# Fitting a minibinder to a Streptomyces protease inhibitor

The surface we are looking at is a stretch of β-sheet, bordered by loops, on the protease inhibitor SIL-V1/SIL-V4 from Streptomyces netropsis. It offered an 82-residue helical minibinder small hydrophobic side chains, threonines, exposed backbone and a few charges.

The target: SLFAPSALVLTVGEGESAADSGVQRAVTLTCTPKASGTHPAARAACDQLRAVDGDFKALVTTKSDRVCTKEYRPIVITAEGVWDGHRVSYEHKFANPCMASDGKGVVFEF

The starting binder: DKEIFVQVMRAMTPEERKQFYRRVIRGFRGVSIPFLRRMIEVFEQVLAEGDPDVDEEERRLLREALERLRENLARAEREQAQ

Here is the predicted structure of the unmutated complex.
């Protein structure tokens, strides 16, 4: 094969960690040979991932210019699968949904 | 597509799959009907194939996750009909 696979299950849920959260939303995403899956903006999500070469830490930012409440209602995002043939297992916690909306990018907007 | 789910699950270790099933058992309540149907189809296929590399604990978690997915699907379909 000329293409290494890039296929992921992406989730958003409420909780403290991937292990201790319930999944509220989930999509599939593949980026090879082209963007596909149940992600509502699969092409945009794949473009964003390609721009950082699948580095989810680079994709997710803690900086925001949005004013958010101080509410503690943690949101966990996860990515599981493969990127360019390499195993991906990623999770990140935001303190609340407002912080998550600025920090997770289009990849986790579903 | 079932193919994406199969690729993802194939990339997981047995312990990662067990954790995934535990998350399914705990949640997946707001997930779309098409996604739930896709998951159920994949899980049913995995269970039916009887892969000898799947230990008894993983198989038990898979069965429990599948039951929970069926419950979540039924709930989602009732809510859609209203």
């Amino acid at each position: 094969s000329l293409f290494a696979p890039s296929a992921l299950v992406l989730t958003v849920g409420e909780g403290e960690s991937a292990a201790d959260s319930g999944v509220q939303r989930a999509v599939t995403l593949t980026c090879t040979p082209k963007a596909s899956g149940t992600h509502p903006a699969a092409r945009a999500a794949c473009d964003q991932l390609r721009a950082v070469d699948g580095d989810f830490k680079a994709l997710v930012t803690t900086k925001s210019d949005r004013v958010c409440t101080k509410e503690y209602r943690p949101i966990v995002i996860t990515a599981e699968g493969v990127w360019d043939g390499h195993r991906v297992s990623y999770e990140h916690k935001f303190a609340n949904p407002c912080m998550a909306s600025d920090g997770k990018g289009v990849v986790f907007e579903f | 597509d079932k193919e994406i789910f199969v690729q993802v699950m194939r990339a997981m270790t047995p312990e990662e799959r067990k954790q995934f099933y535990r998350r399914v058992i705990r949640g997946f309540r707001g997930v779309s009907i098409p996604f739930l149907r896709r998951m159920i189809e994949v899980f049913e296929q995995v269970l039916a194939e009887g892969d000898p590399d799947v230990d008894e604990e993983e198989r038990r978690l898979l069965r429990e996750a599948l039951e929970r997915l069926r419950e979540n699907l039924a709930r989602a379909e009732r809510e859609q009909a209203q």

At the outset, the binder's first helix lay across target L8, V9 and T28. Its second helix formed salt bridges with target D20 and R87, and the following loop ran alongside target V23. From here on, residues are the binder's unless assigned to the target.

A script chose the swaps. Every structure and binding change was a model's prediction, and nothing was measured.

## 1. R26->K + R29->Y + P52->G

R26 made the salt bridge with target D20, R29 paired its backbone with target V23, and P52 had no regular partner. The predicted verdict on this mutant was strongly detrimental, so the starting design stayed.

The binder could no longer be placed reliably on the target, which left no contacts to interpret and no way to single out a swap.

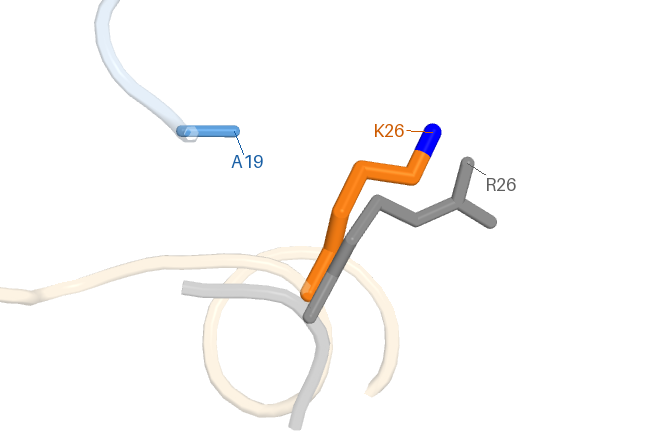
R26->K near target A19, with the old binder laid onto the new pose, the old side chain gray, the new one orange and the target residue blue. Here and below, any dashes link polar atoms that lie close in one sampled model; the text follows the consensus of the predictions, so the two can differ.

## 2. R23->G + V31->S + R38->Y

R23 hydrogen-bonded to target T11 and the backbone of target A18, V31 rested on target R25, and R38 had no lasting contact. The computed outcome, against the starting design, was a loss.

G23 held nothing, S31 only grazed target A26, and Y38 settled on target T28, which I4 and F5 left as the binder shifted. Losing the arginine's bonds was one plausible cause, and crowding by the tyrosine another.

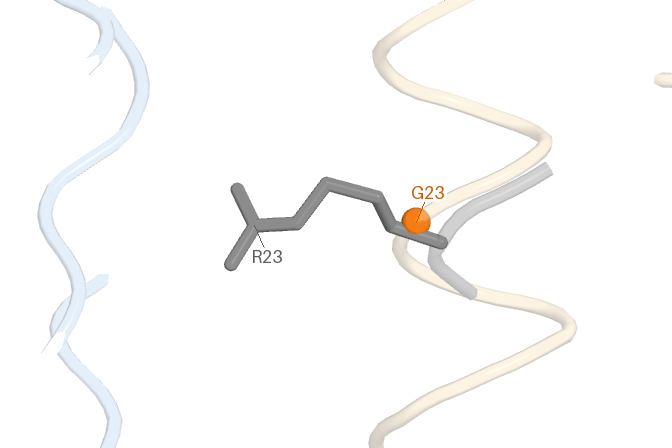
R23->G, with the old binder laid onto the new pose and no target residue near enough to draw.

## 3. I4->V + F5->Y

In the first helix, I4 touched target T28 and T30, and F5 touched target V9 and T28. The pair of swaps was predicted to make a tighter binder, and both were carried forward.

Y5 kept the ring's contacts, added target A7 and L8, and hydrogen-bonded to target T30 and the backbone of target L8 and L29. V4 moved to target P5 and A7. Tyrosine probably suited this patch because it could both cover hydrophobic surface and satisfy nearby polar groups, although neither swap was tested alone.

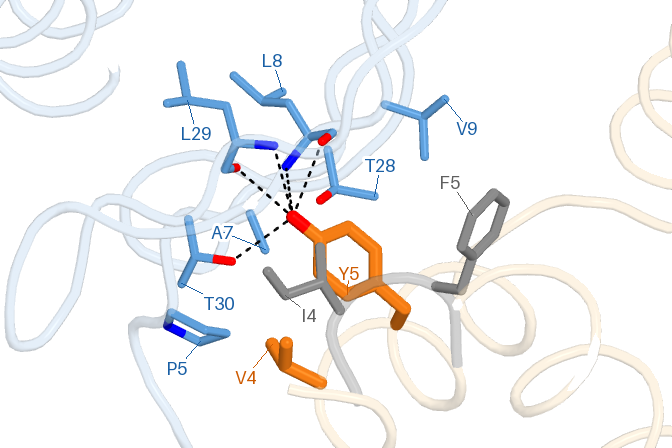
I4->V + F5->Y among target P5, A7, L8, V9, T28, L29 and T30.

## 4. A11->I + Q19->V + A65->D

A11 brushed target V82 and R87, while Q19 in the second helix and A65 in the fourth had no steady partners. Relative to the best design so far, this mutant was modelled as a much poorer binder.

I11 leaned on target V82, V19 skimmed target E80, and D65 stayed off the interface. Y5 lost its bond to target T30. Aspartate favors helices less than alanine does, so the harm may have been indirect.

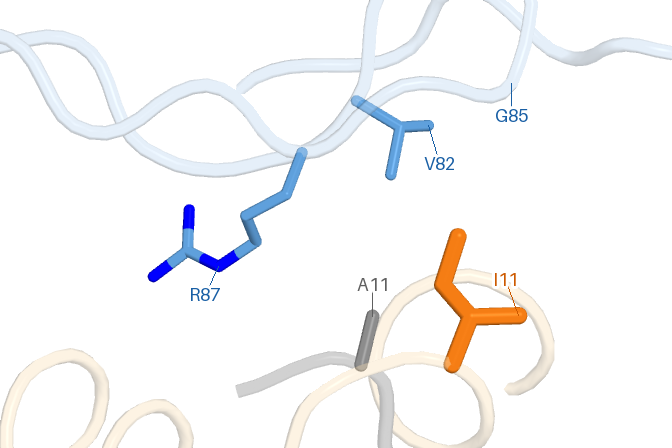
A11->I beside target V82, G85 and R87.

## 5. V31->N + Q80->A

V31, in the loop, lay against target R25 and A26, and Q80 sat unengaged near the binder's end. The computed verdict was detrimental.

N31 still touched target R25 and gained a hydrogen bond to the backbone of target A26. A polar group must shed water to make such a bond, and perhaps this one did not repay the cost.

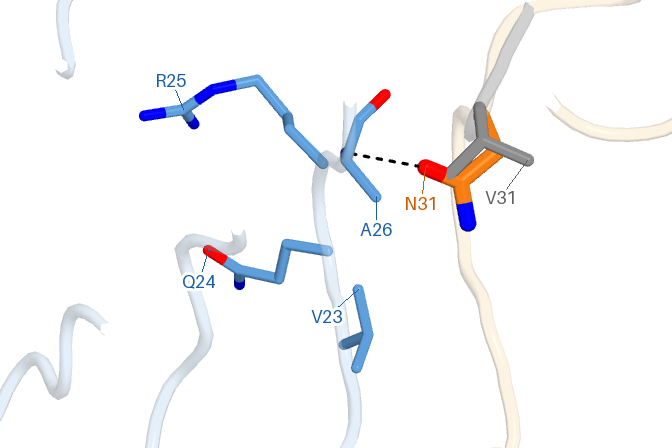
V31->N alongside target V23, Q24, R25 and A26.

## 6. F28->V + V31->Q

In the same loop, F28 covered target V23, while V31 met target R25 and A26. The predicted outcome was a wash, and the best design so far stood.

V28 paired its backbone with target V23 and touched target Q24, and Q31 hydrogen-bonded to the backbone of both. These polar contacts may have offset the lost hydrophobic packing.

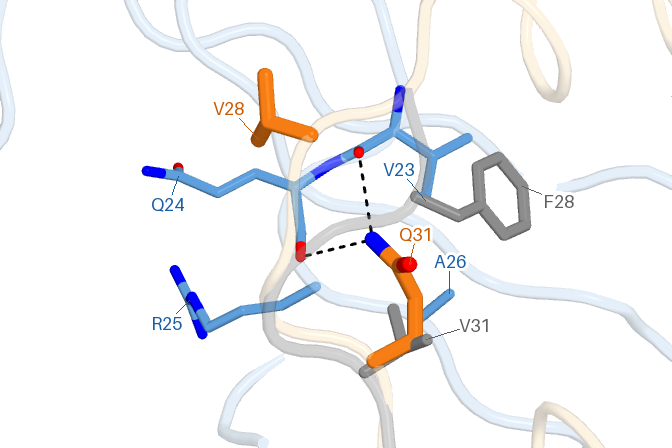
F28->V + V31->Q beside target V23 through A26.

## 7. V8->M + R26->H

V8 sat against target G81 and V82. R26 touched target D20 and bonded to the backbone of target A19. The mutant was expected to bind neither more tightly nor more loosely, and was not kept.

M8 stretched across target A7, L8, V9 and G81, while Y5 let go of target L8 and V9. Methionine seemed mostly to take over its neighbor's surface. H26 had no stable contact, suggesting that the arginine's contacts were dispensable in this combination.

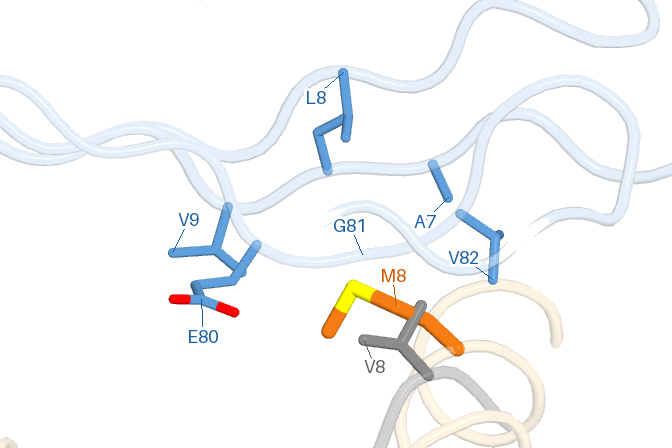
V8->M among target A7, L8, V9, E80, G81 and V82.

## 8. M12->E + R26->E

M12, just past the first helix, rested on target R87, and R26 lay by target A19 and D20. Relative to the best design so far, these swaps made a far poorer binder in the prediction.

No trustworthy arrangement of the complex emerged. Repulsion was a reasonable suspect, since position 26 faced target D20 and position 12 had originally touched target E80, both acidic.

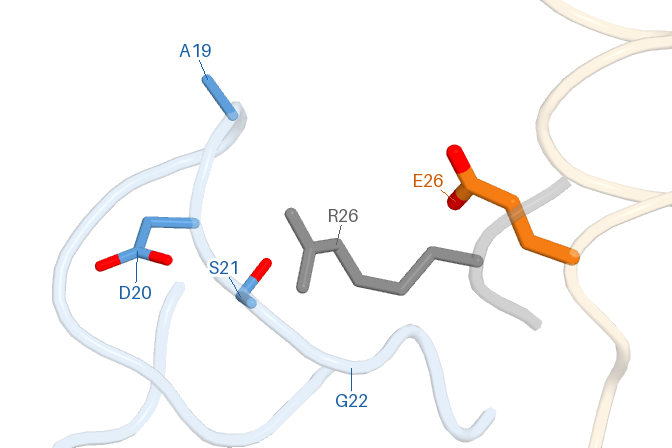
R26->E near target A19, D20, S21 and G22.

## 9. Q7->M + I40->V + E79->R

Q7, in the first helix, just reached target P5. I40 and E79, in the third and fourth helices, had no regular target partners. The predicted verdict was beneficial, and all three swaps joined the best design so far.

None of the new residues held the target steadily, so the contacts did not explain the gain.

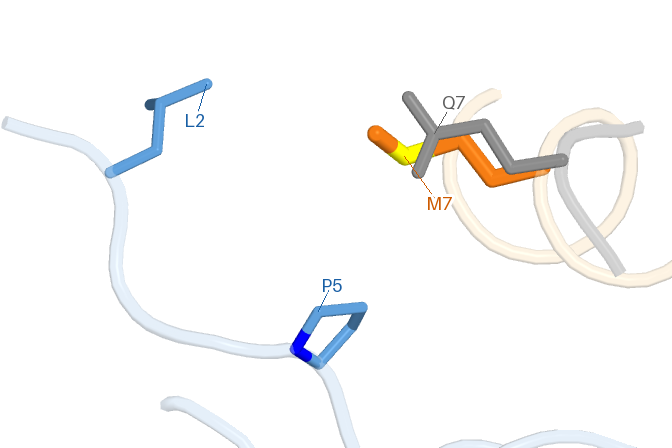
Q7->M near target L2 and P5.

## 10. D1->H + Y5->W

D1, at the binder's tip, hydrogen-bonded to target T30, and Y5 bonded to target L8, L29 and T30. The modelled outcome, compared with the best design so far, was a loss.

W5 covered target A7, L8, V9 and T28 as tyrosine had, but made none of its hydrogen bonds. H1 merely brushed target S36. A bigger ring apparently could not make up for the polar contacts lost at the two positions.

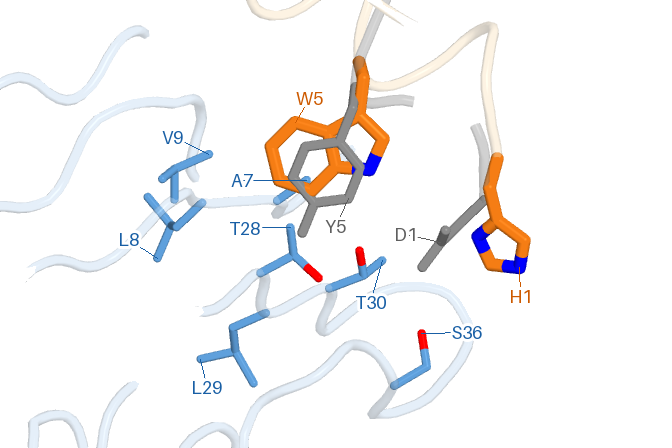
D1->H + Y5->W with target A7 through V9, T28 through T30, and S36.

## 11. D1->S + V8->E

D1 again began with its bond to target T30, and V8 nestled against target A7 and G81. This mutant was predicted to be a much looser binder.

S1 lost hold of the target. E8 bonded to the backbone of target G81, but Y5 came away from target L8. Partly burying a charge where valine and methionine had been accommodated was probably costly, though the missing D1 bond may have contributed.

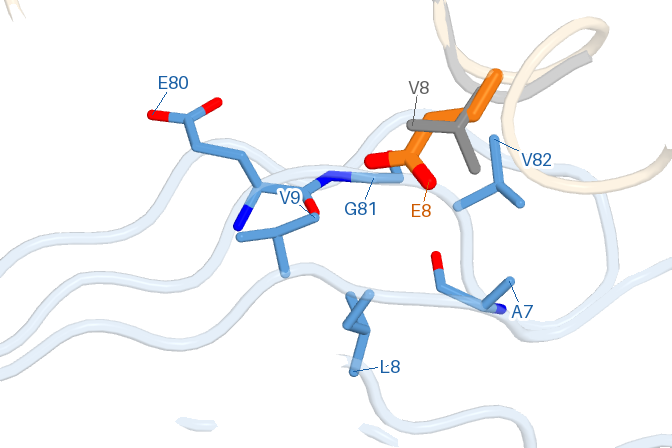
V8->E among target A7, L8, V9, E80, G81 and V82.

## 12. A11->I + F28->A + E67->A

A11 lightly touched target V82 and R87, F28 covered target V23 and A26, and E67 in the fourth helix had no lasting contact. Relative to the best design so far, the mutant was computed to be a poorer binder.

I11 met target R87, but A28 scarcely reached target V23, and R29 lost its backbone pairing there. Alanine may have been too small to keep the loop seated.

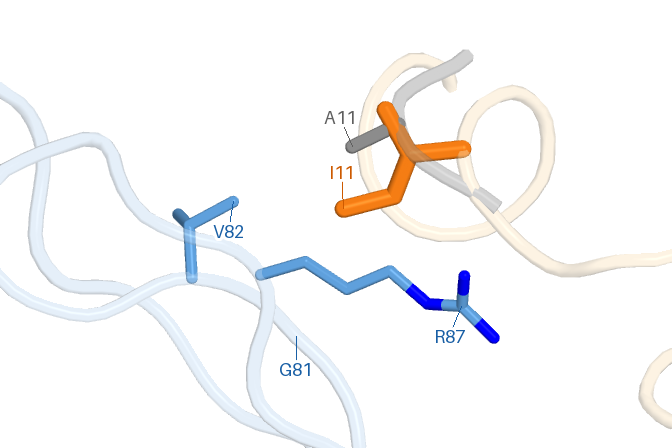
A11->I near target G81, V82 and R87.

## 13. A11->I + Q19->V

Both old residues made only glancing contact, A11 with target V82 and R87, and Q19 with target A19. The predicted verdict was beneficial, and the pair was carried forward.

I11 pressed against target R87 and V19 against target A19, while M7 and V8 picked up target V82. Firmer hydrophobic packing was the likely reason. Mutant 4 had included both swaps, so A65->D became the suspect there, although that mutant also lacked the swaps from mutant 9.

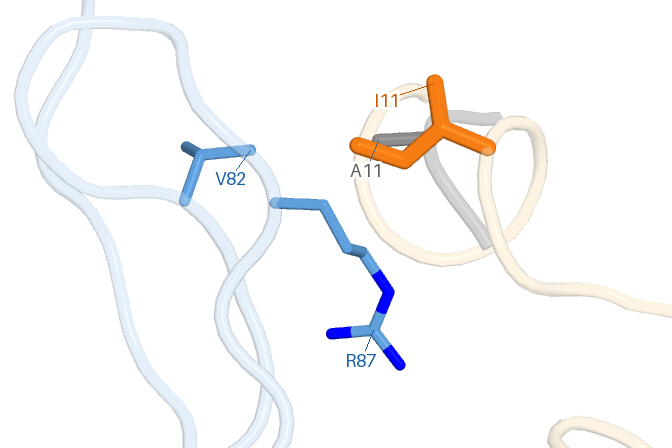
A11->I beside target V82 and R87.

## 14. F28->L + R29->E

F28 lay on target V23 and A26. R29 touched target Q24 and paired its backbone with target V23 and R25. The computed outcome, against the best design so far, was a wash, and neither swap was kept.

L28 still covered target V23, and E29 retained the backbone pairing with it. The charge reversal was probably tolerated because position 29 bound mainly through its backbone.

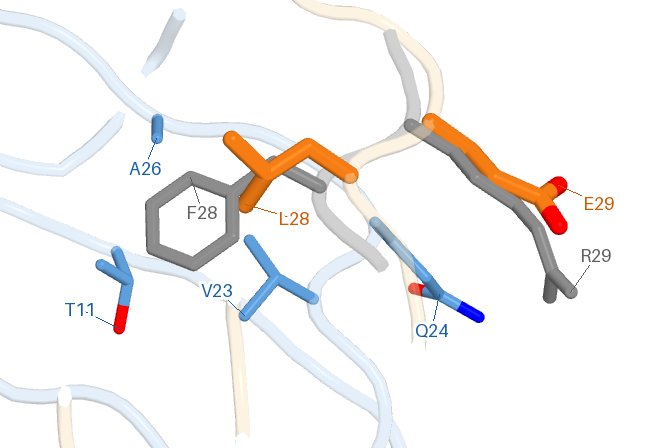
F28->L + R29->E with target T11, V23, Q24 and A26.

## 15. V24->I + Q80->A

Neither V24 in the second helix nor Q80 in the fourth had a steady target partner. The predicted binding was neither tighter nor looser, and the mutant was set aside.

The new residues also stayed off the interface. Since Q80->A appeared harmless here, V31->N was the likelier cause of the loss in mutant 5.

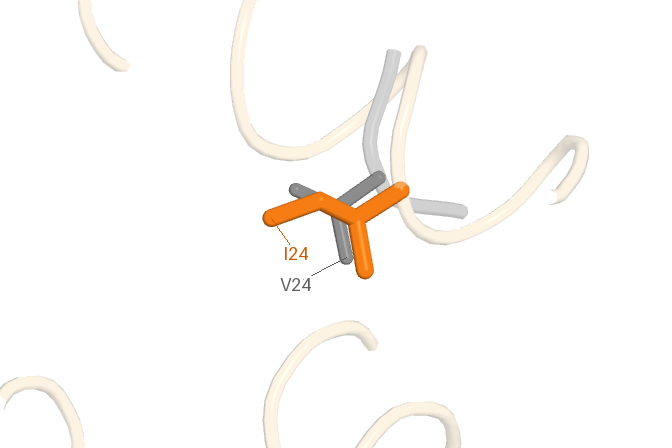
V24->I, with no target residue near enough to draw.

## What this target wanted

The best design overall was mutant 13, carrying I4->V + F5->Y + Q7->M + A11->I + Q19->V + I40->V + E79->R. It was predicted to bind far better than the start, with a confidently modelled interface.

Its sequence: DKEVYVMVMRIMTPEERKVFYRRVIRGFRGVSIPFLRRMVEVFEQVLAEGDPDVDEEERRLLREALERLRENLARAERRQAQ

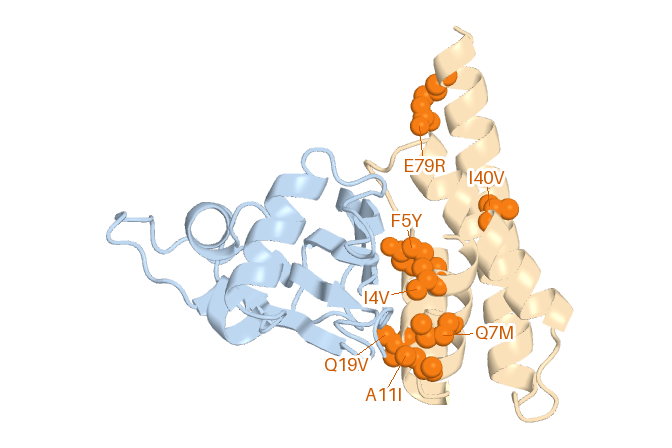
The whole final complex, with the target pale blue, the binder pale orange and side chains that differ from the start as orange spheres.

On the sheet, the predictions favored a ring that could also hydrogen-bond: tyrosine at position 5, accompanied by valine at 4. They favored hydrophobic side chains at 7, 8, 11 and 12, around target G81, V82 and R87, and at 19 against target A19. R23 supplied bonds to target T11, A18 and T78, while E16 paired with target R87 and F35 covered the sheet, though those last two were never varied.

The binder's loop held target V23 through R25 largely by backbone bonds. There the predictions accepted phenylalanine, leucine or valine at 28, either charge at 29, and valine at 31, or glutamine alongside V28.

Because swaps always came in groups, the cautions remained inferences. The predictions disfavored designs with acidic residues at 8, 12, 26 or 65, tryptophan at 5, serine or asparagine at 31, or side chains cut down to glycine at 23 or alanine at 28. Overall, they favored adding hydrophobic contact while preserving the hydrogen bonds of Y5, R23 and the loop.